Mutations in a nanobody designed against the AbiEi antitoxin C-terminal domain

A lysine on one of the target's helices stands out at this site, held by both a salt bridge and a hydrogen bond from the starting nanobody. The target is an AbiEi antitoxin C-terminal domain-containing protein from Bacteroidota, possibly represented here by a single domain. All structures and mutation effects are computed, and none is measured.

Target sequence: MRMNEQTLRQQILSSENDTIFFRNDFPQYHPESVGRILTDLTEKGELVRISSGIYVKPRMSRFGPIMPSIEHIVKAISIRDKAQILPSGETALNALGLSTQVPMSYSFLTTGSARKLAIGKRQVTLKRGVPRNFAYKTQLIALIVQALRCLGEPNVSPKELEQIQRLVIKESDRQALICDVQIMPGWMKKIIKPMIK

Starting nanobody: EVQLQASGGGLVQAGGSLRLSCAASGSIRKIIQMAWYRQSPGKERELVAKSLFGLTTYADSVKGRFTISNDAAKNTVDLQMNSLKPEDTAVYYCNADVRATRGGPTINLDVWGQGTQVTVSS

Modelled complex:
């Protein structure tokens, strides 16, 4: 049974702020009607289009829309794509607290579809990763590998090692951590293995 | 300087729900990792849930029942606990690894909140 366009419009408008809508979330409506309504609500400022077929209902302030965090948006996309997402490059450095710079361009690896997102002035790129990027049992080691690769072996500082150690010590899944270290690249394994009791 | 305040604990019947909240205060630039731990009498403290750059991890015993989330506007990290069981009875602690500073070099800190008691009756 198809619902009328006014019902779809009200469903979207009544949704909680920070809700992320995918065009394909409305199979009970004609696809052309869904596209028309999403476009109309975006033109009226009720939604923000962040990529093809992906829209956000922002929080509104007297200074304009307030977008949810990159972490929130990327998490929602990963759930919808049934995909794993992993910060890469300088995004991984930032995620682990190894960088003080706030990037305007964010990079992630995904097991799902490659995507480019525009979130305000910031760009977010999801690139398809290779299987070994996602072979780690702990999210922590997967991130450390990306961060260390970005830094390069000769450039890893004592301050960065201290922060990595703080996070490694707190990893509760000790068995998974031990397994993950064994499959790290050799030079990274030499760095991380002493941090594991 | 940086402090975490856990709240929301209490007594609840099995099958009920509670929402724990952890409010962070001080000169915080960024929260790198947030976590909830719990400790039952006679047991070691165990991880319940953590969030590292939005990547969540849950203990097997709570998967599907508990949800960790944050609210940047309120500077809080919450643990929504549904379908509570007597086995969930424990003191719950929030924890964060944060980047903090006030105009000088940034430092990374491991911060723990005071515990909040959760008791689930049969």
């Amino acid at each position: 049974m198809r619902m009328n366009e006014q019902t779809l419009r009200q469903q979207i408008l009544s949704s909680e702020n920070d809700t992320i809508f995918f065009r394909n979330d409305f199979p009970q409506y004609h696809p052309e009607s869904v596209g028309r309504i999403l476009t109309d609500l975006t033109e009226k400022g009720e939604l923000v289009r962040i990529s093809s077929g992906i829209y956000v209902k922002p929080r509104m302030s007297r200074f304009g829309p307030i977008m949810p965090s990159i972490e929130h948006i990327v998490k929602a996309i990963s759930i919808r794509d049934k995909a794993q997402i992993l910060p890469s490059g300088e995004t991984a450095l930032n995620a682990l607290g190894l960088s003080t710079q706030v990037p305007m361009s964010y990079s992630f690896l995904t097991t799902g579809s490659a995507r480019k997102l525009a979130i305000g002035k910031r760009q977010v790129t999801l690139k398809r990763g290779v299987p070994r990027n996602f072979a780690y049992k702990t999210q922590l080691i997967a991130l450390i590998v990306q961060a260390l690769r970005c830094l390069g072996e000769p450039n890893v500082s004592p301050k960065e090692l201290e922060q990595i150690q703080r996070l490694v010590i707190k990893e509760s899944d000790r068995q998974a951590l031990i397994c993950d270290v064994q499959i790290m690249p050799g030079w990274m394994k030499k760095i991380i293995k002493p941090m594991i009791k | 300087e940086v402090q975490l305040q856990a709240s929301g604990g209490g007594l609840v019947q099995a099958g009920g729900s509670l929402r724990l909240s952890c409010a962070a205060s001080g000169s915080i630039r960024k929260i790198i990792q947030m976590a909830w731990y719990r400790q039952s009498p006679g047991k070691e403290r165990e991880l319940v849930a953590k969030s590292l750059f939005g990547l969540t991890t849950y203990a097997d015993s709570v998967k599907g029942r508990f949800t960790i989330s944050n609210d940047a506007a309120k500077n809080t990290v919450d643990l929504q606990m549904n379908s509570l069981k007597p086995e969930d009875t424990a003191v719950y602690y929030c924890n964060a690894d944060v980047r903090a500073t006030r105009g000088g070099p940034t430092i990374n800190l491991d911060v723990w909140g005071q515990g909040t008691q959760v008791t689930v009756s049969s």

Residues are numbered sequentially along each chain, without an antibody numbering scheme. All mutations are in the nanobody. Each mutant is built on and compared with the current lead, initially the starting design.

(1) D110W, in CDR3, has a strongly negative predicted effect. The aspartate packs against target K170 and forms a salt bridge with it, whereas the tryptophan mutant yields no reliable model of the complex. Lost charge pairing and added bulk are both plausible causes. The starting design is kept.

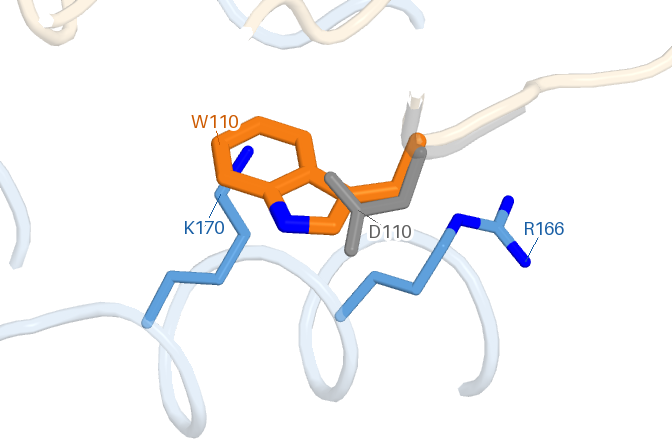
D110W overlaid on the earlier pose near target R166 and K170, with the old side chain gray, the new one orange and target residues blue. Here and below, any dashes link polar atoms that lie close in one sampled model; the text goes by what most predictions agree on, which may be fewer bonds.

(2) For L52I, in CDR2, the predicted effect is large and positive. Leucine lies against target L96, L140 and L143, and isoleucine keeps only L143. Elsewhere, nanobody F53 reaches target Y106, while nanobody D97 gains a salt bridge and the L109 backbone a hydrogen bond, both to target R166. The β-branched side chain may let the loops settle more favorably, since its own contacts do not explain the gain. This mutant becomes the current lead.

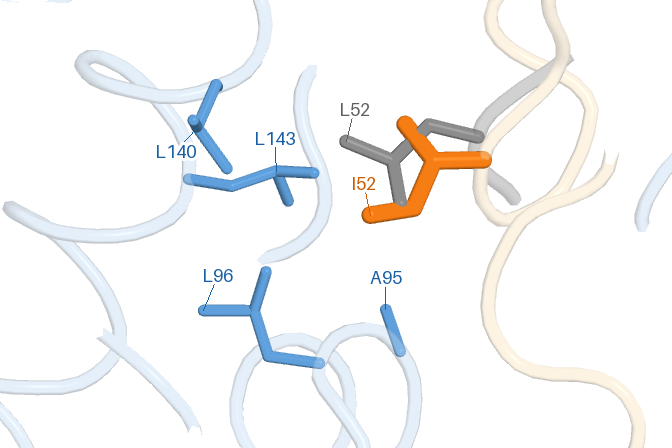
L52I beside target A95, L96, L140 and L143.

(3) The CDR3 mutation D97N is predicted to have a negative effect. Asparagine retains the hydrogen bond to target Q163 and the packing on L167, but, being neutral, gives up the salt bridge to R166. Hydrogen bonds from nanobody N95 and L109 to target K170 and R166 also disappear, although nanobody K30 gains one to the target N94 backbone. This basic stretch of helix appears to prefer an acidic neighbor, and D97 stays.

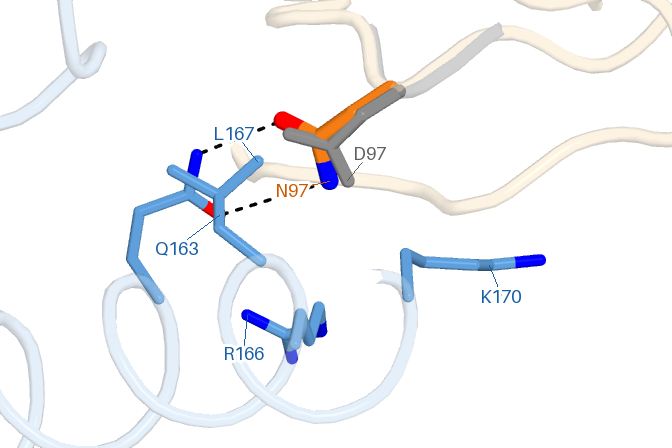
D97N with target Q163, R166, L167 and K170.

(4) Together, R99Q and N108H in CDR3 give a positive predicted effect. Glutamine preserves the arginine's hydrogen bond to the target G97 backbone and packs on G97 instead of T100, which nanobody R29 now engages. Histidine keeps the asparagine's contacts with target Q163 and also lies against G97 and R166. Broader packing by the ring, or less positive charge near a basic surface, could be responsible, but the mutations are not tested separately. Both enter the current lead.

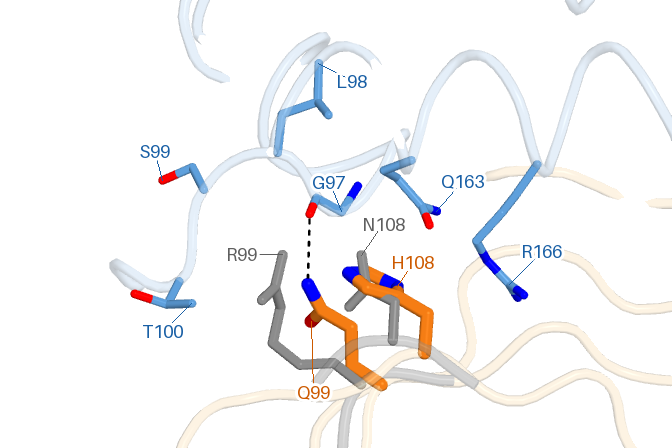
R99Q and N108H near target G97, T100, Q163 and R166.

(5) The predicted effect of G54A with T56I, both in CDR2, is neutral. The original residues only graze the target, around K75 and Q139. Alanine now meets target E71, isoleucine rests on K75 and forms a backbone hydrogen bond to Q139, and nanobody L55 reaches target L143. These additions bring no net advantage, for reasons the contacts leave unclear, and neither mutation is retained.

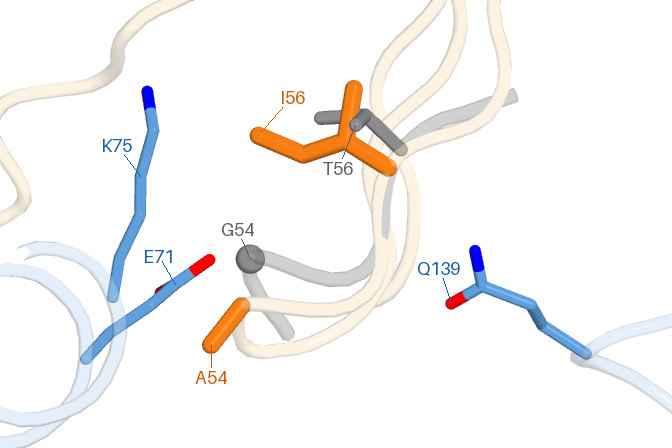
G54A and T56I facing target E71, K75 and Q139.

(6) D97N, now in the lead carrying Q99 and H108, has a large negative predicted effect. Again the amide keeps target Q163 and L167 but loses the R166 salt bridge, and nanobody N95 releases target K170. In CDR2, F53 leaves target E71 while the G54 backbone bonds to it. The repeated penalty suggests that the charge matters in both backgrounds, and the current lead is unchanged.

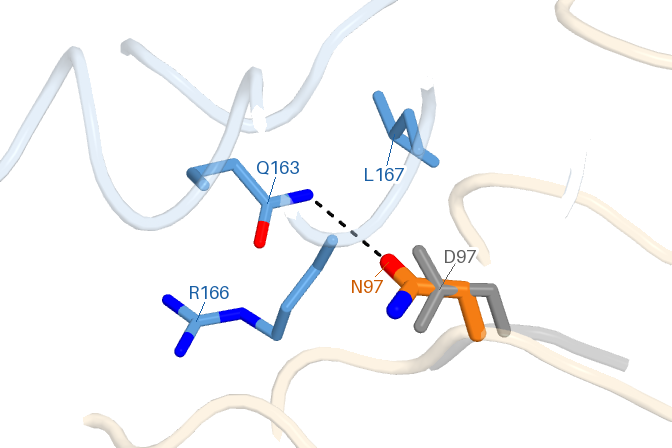
D97N beside target Q163, R166 and L167.

(7) K50Y, in CDR2, is strongly negative in the prediction. The lysine's salt bridge to target E171 gives way to a hydrogen bond and ring packing on the same residue. Nanobody I52 gains contact with target L167, while nanobody D97 and D110 stop packing on target L167 and K170, respectively. A neutral aromatic seems a poor substitute for a cation at this glutamate, and it may also disturb CDR3. Lysine is kept.

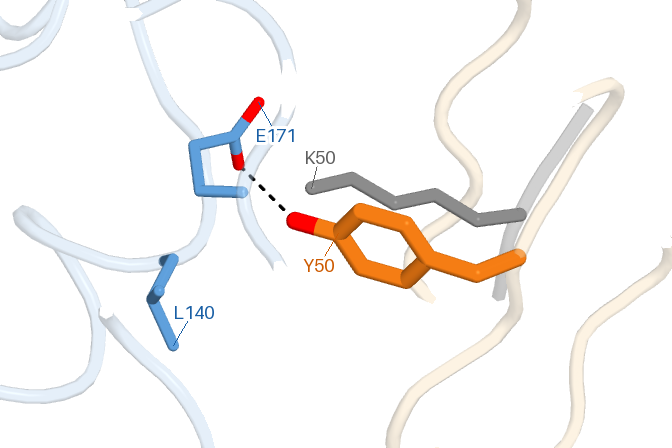
K50Y with target L140 and E171.

(8) Combining T106I and D110S in CDR3 produces a large negative predicted effect. Isoleucine firms up the threonine's marginal contact with target T100, while serine offers target K170 a hydrogen bond in place of a salt bridge. Nanobody D97 switches to K170, abandoning target Q163, R166 and L167. Loss of the acid at 110 is a likely cause, consistent with mutant 1, though T106I may contribute. Both are dropped.

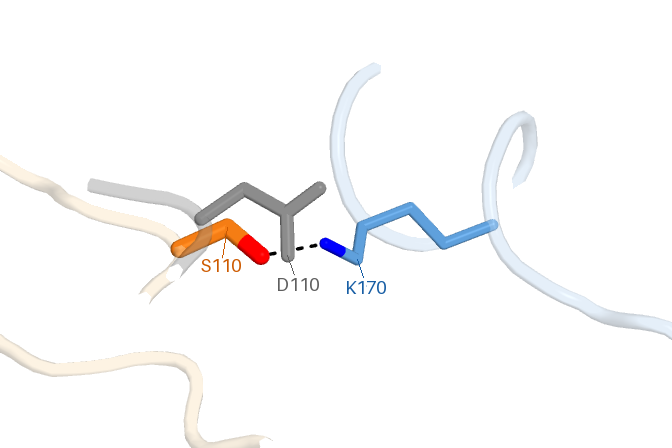
D110S next to target K170.

(9) With I32L, in CDR1, the predicted effect is strongly negative. Both isomers pack on target L96 and G97, so the local contacts do not explain the result. Nanobody D97 does lose its hydrogen bond to target Q163 and its packing on L167, suggesting that side-chain shape at 32 influences how CDR3 sits. The current lead keeps isoleucine.

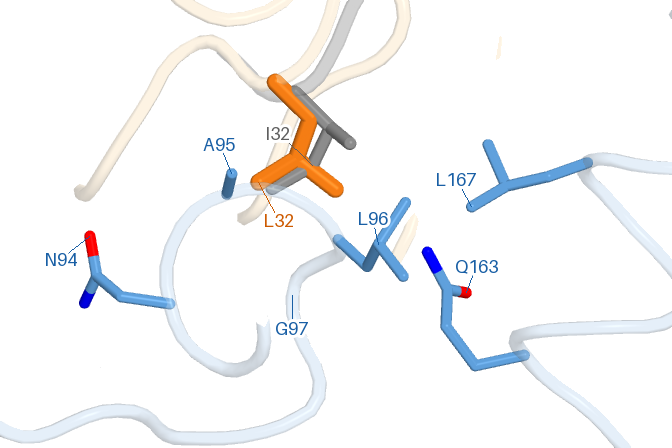
I32L near target L96, G97, Q163 and L167.

(10) A positive predicted effect follows from G54V in CDR2. Where glycine scarcely reaches target K75, valine packs against E71, K75, I85, P87 and F108. It probably fills a partly nonpolar hollow that the alanine of mutant 5 is too small to occupy. Nanobody L55 adds packing on target L143, and the nanobody T56 backbone bonds to target Q139. In CDR3, H108 trades packing on target Q163 for a hydrogen bond to R166, and D97 loses its polar contacts with both, so those are apparently dispensable here. This mutant becomes the current lead.

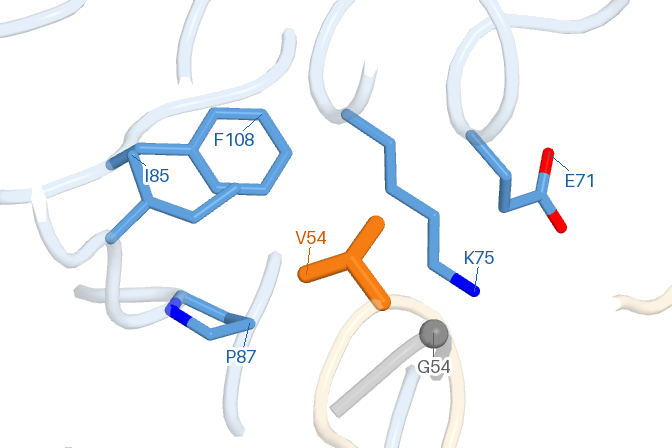
G54V among target E71, K75, I85, P87 and F108.

(11) Q33E, in CDR1, makes essentially no predicted difference. Glutamate turns a glancing contact with target K170 into a salt bridge. Nanobody D97 regains its salt bridge to target R166, while nanobody H108 loses its hydrogen bond there. Because nanobody D110 already pairs with K170, another acid may be redundant. The mutation is not carried forward.

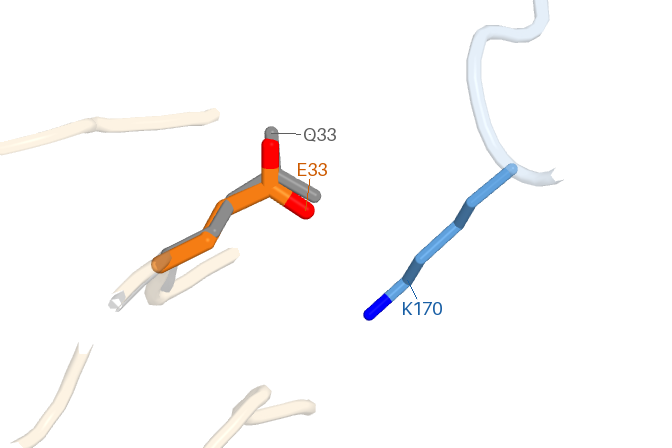
Q33E beside target K170.

(12) For I52P in CDR2, the predicted effect is negative and large. In the current lead, isoleucine only brushes target A95, L140 and L143, yet the proline mutant cannot be placed on the target with confidence. Proline removes a backbone NH and restricts the chain, which may distort the loop carrying nanobody F53, V54 and L55. Isoleucine remains.

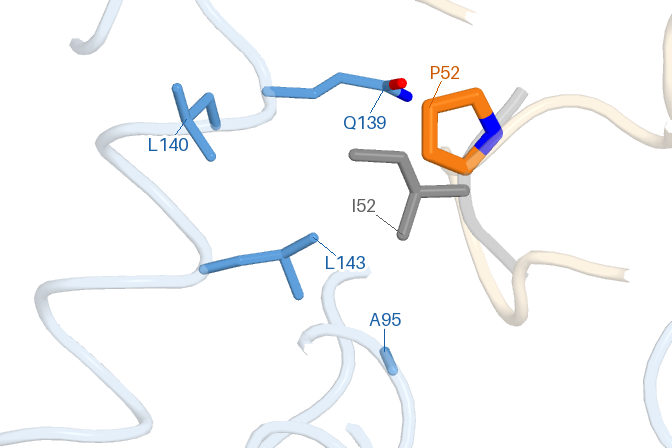
I52P near target A95, Q139, L140 and L143.

(13) The CDR2 pair I52A and L55E also has a strongly negative predicted effect. No dependable pose emerges, so the new contacts are unknown. Alanine shortens a side chain that may support the loop, and glutamate puts a charge where leucine lies against target L86, P87, Q139 and L143, a mostly hydrophobic patch. Either could account for the result, and neither is adopted.

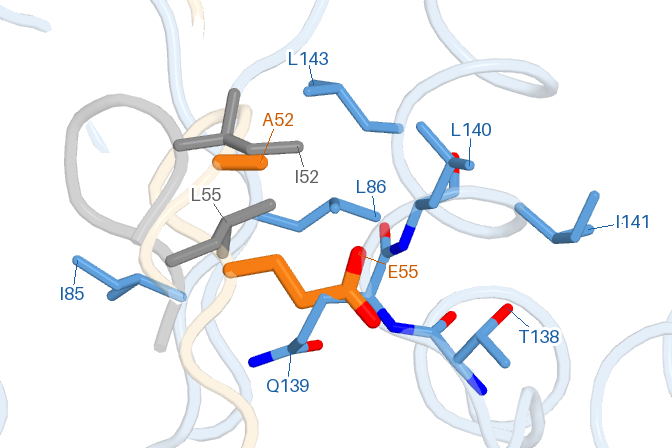
I52A and L55E overlaid on the earlier pose near target L86, Q139, L140 and L143.

(14) F53W, in CDR2, is neutral in its predicted effect. Like phenylalanine, tryptophan packs on target P87, T91, Y106 and F108, but it exchanges E71 and A95 for I70. Nanobody D110 also regains packing on target K170. The pocket seems to accept either aromatic ring without rewarding the larger one, so the current lead stands.

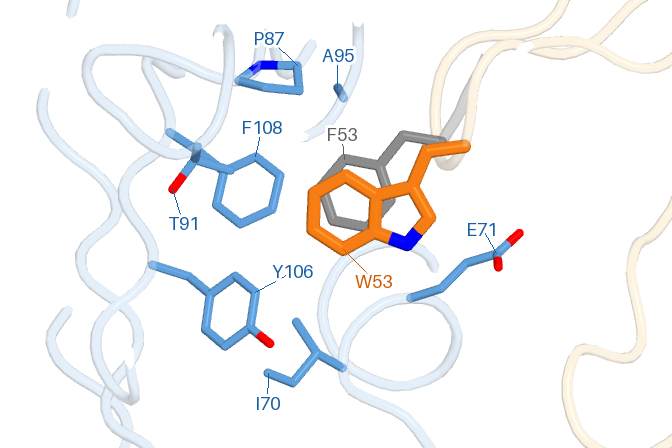
F53W among target I70, E71, P87, T91, A95, Y106 and F108.

(15) The prediction for V54R in CDR2 is a large negative effect. Of the valine's target partners, arginine keeps only E71, losing K75, I85, P87 and F108. Nanobody F53 parts from target Y106, and nanobody H108 swaps its hydrogen bond to target R166 for packing on Q163. A long cation probably suits neither the nonpolar hollow nor the adjacent K75. Valine is retained.

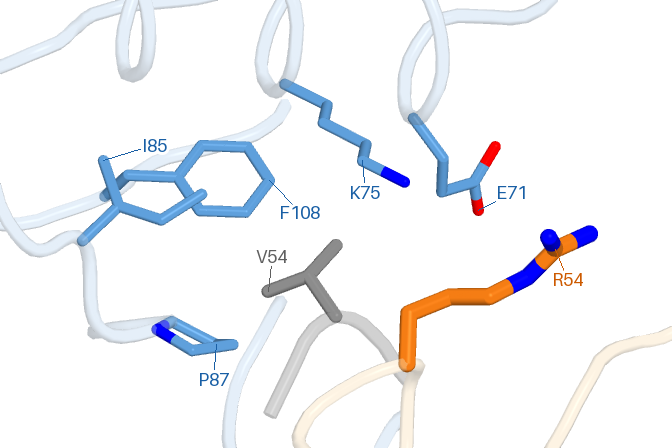
V54R with target E71, K75, I85, P87 and F108.

The best design overall is mutant 10, which carries L52I, G54V, R99Q and N108H. Its interface is modelled with confidence, and its predicted binding is much better than that of the starting design.

Final nanobody: EVQLQASGGGLVQAGGSLRLSCAASGSIRKIIQMAWYRQSPGKERELVAKSIFVLTTYADSVKGRFTISNDAAKNTVDLQMNSLKPEDTAVYYCNADVQATRGGPTIHLDVWGQGTQVTVSS

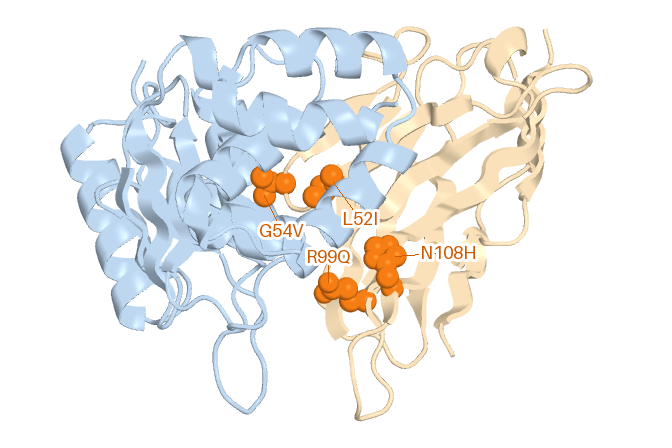
The final complex, with the target pale blue, the nanobody pale orange and side chains that differ from the start as orange spheres.

For this target, the predictions favor a hydrophobic CDR2 supported by matched charges. Nanobody position 53 suits an aromatic against target P87, Y106 and F108, position 54 a compact valine beside target I85, and position 55 a leucine over target L86 and L143. Isoleucine is preferred to leucine at nanobody positions 32 and 52, the latter despite little direct contact.

Among polar residues, the models favor nanobody K50 opposite target E171, nanobody D110 opposite target K170, and an acid at nanobody position 97 near the basic helix, although its direct contacts fade in the final design. Nanobody Q99 and H108 are favored as a pair, hydrogen bonding to the target G97 backbone and to target Q163 and R166, respectively. Nanobody K30 and N95 add hydrogen bonds to target N94 and K170, but are not varied. The predictions argue against neutral replacements at nanobody positions 50, 97 and 110, proline at 52, arginine at 54, and alanine at 52 combined with glutamate at 55.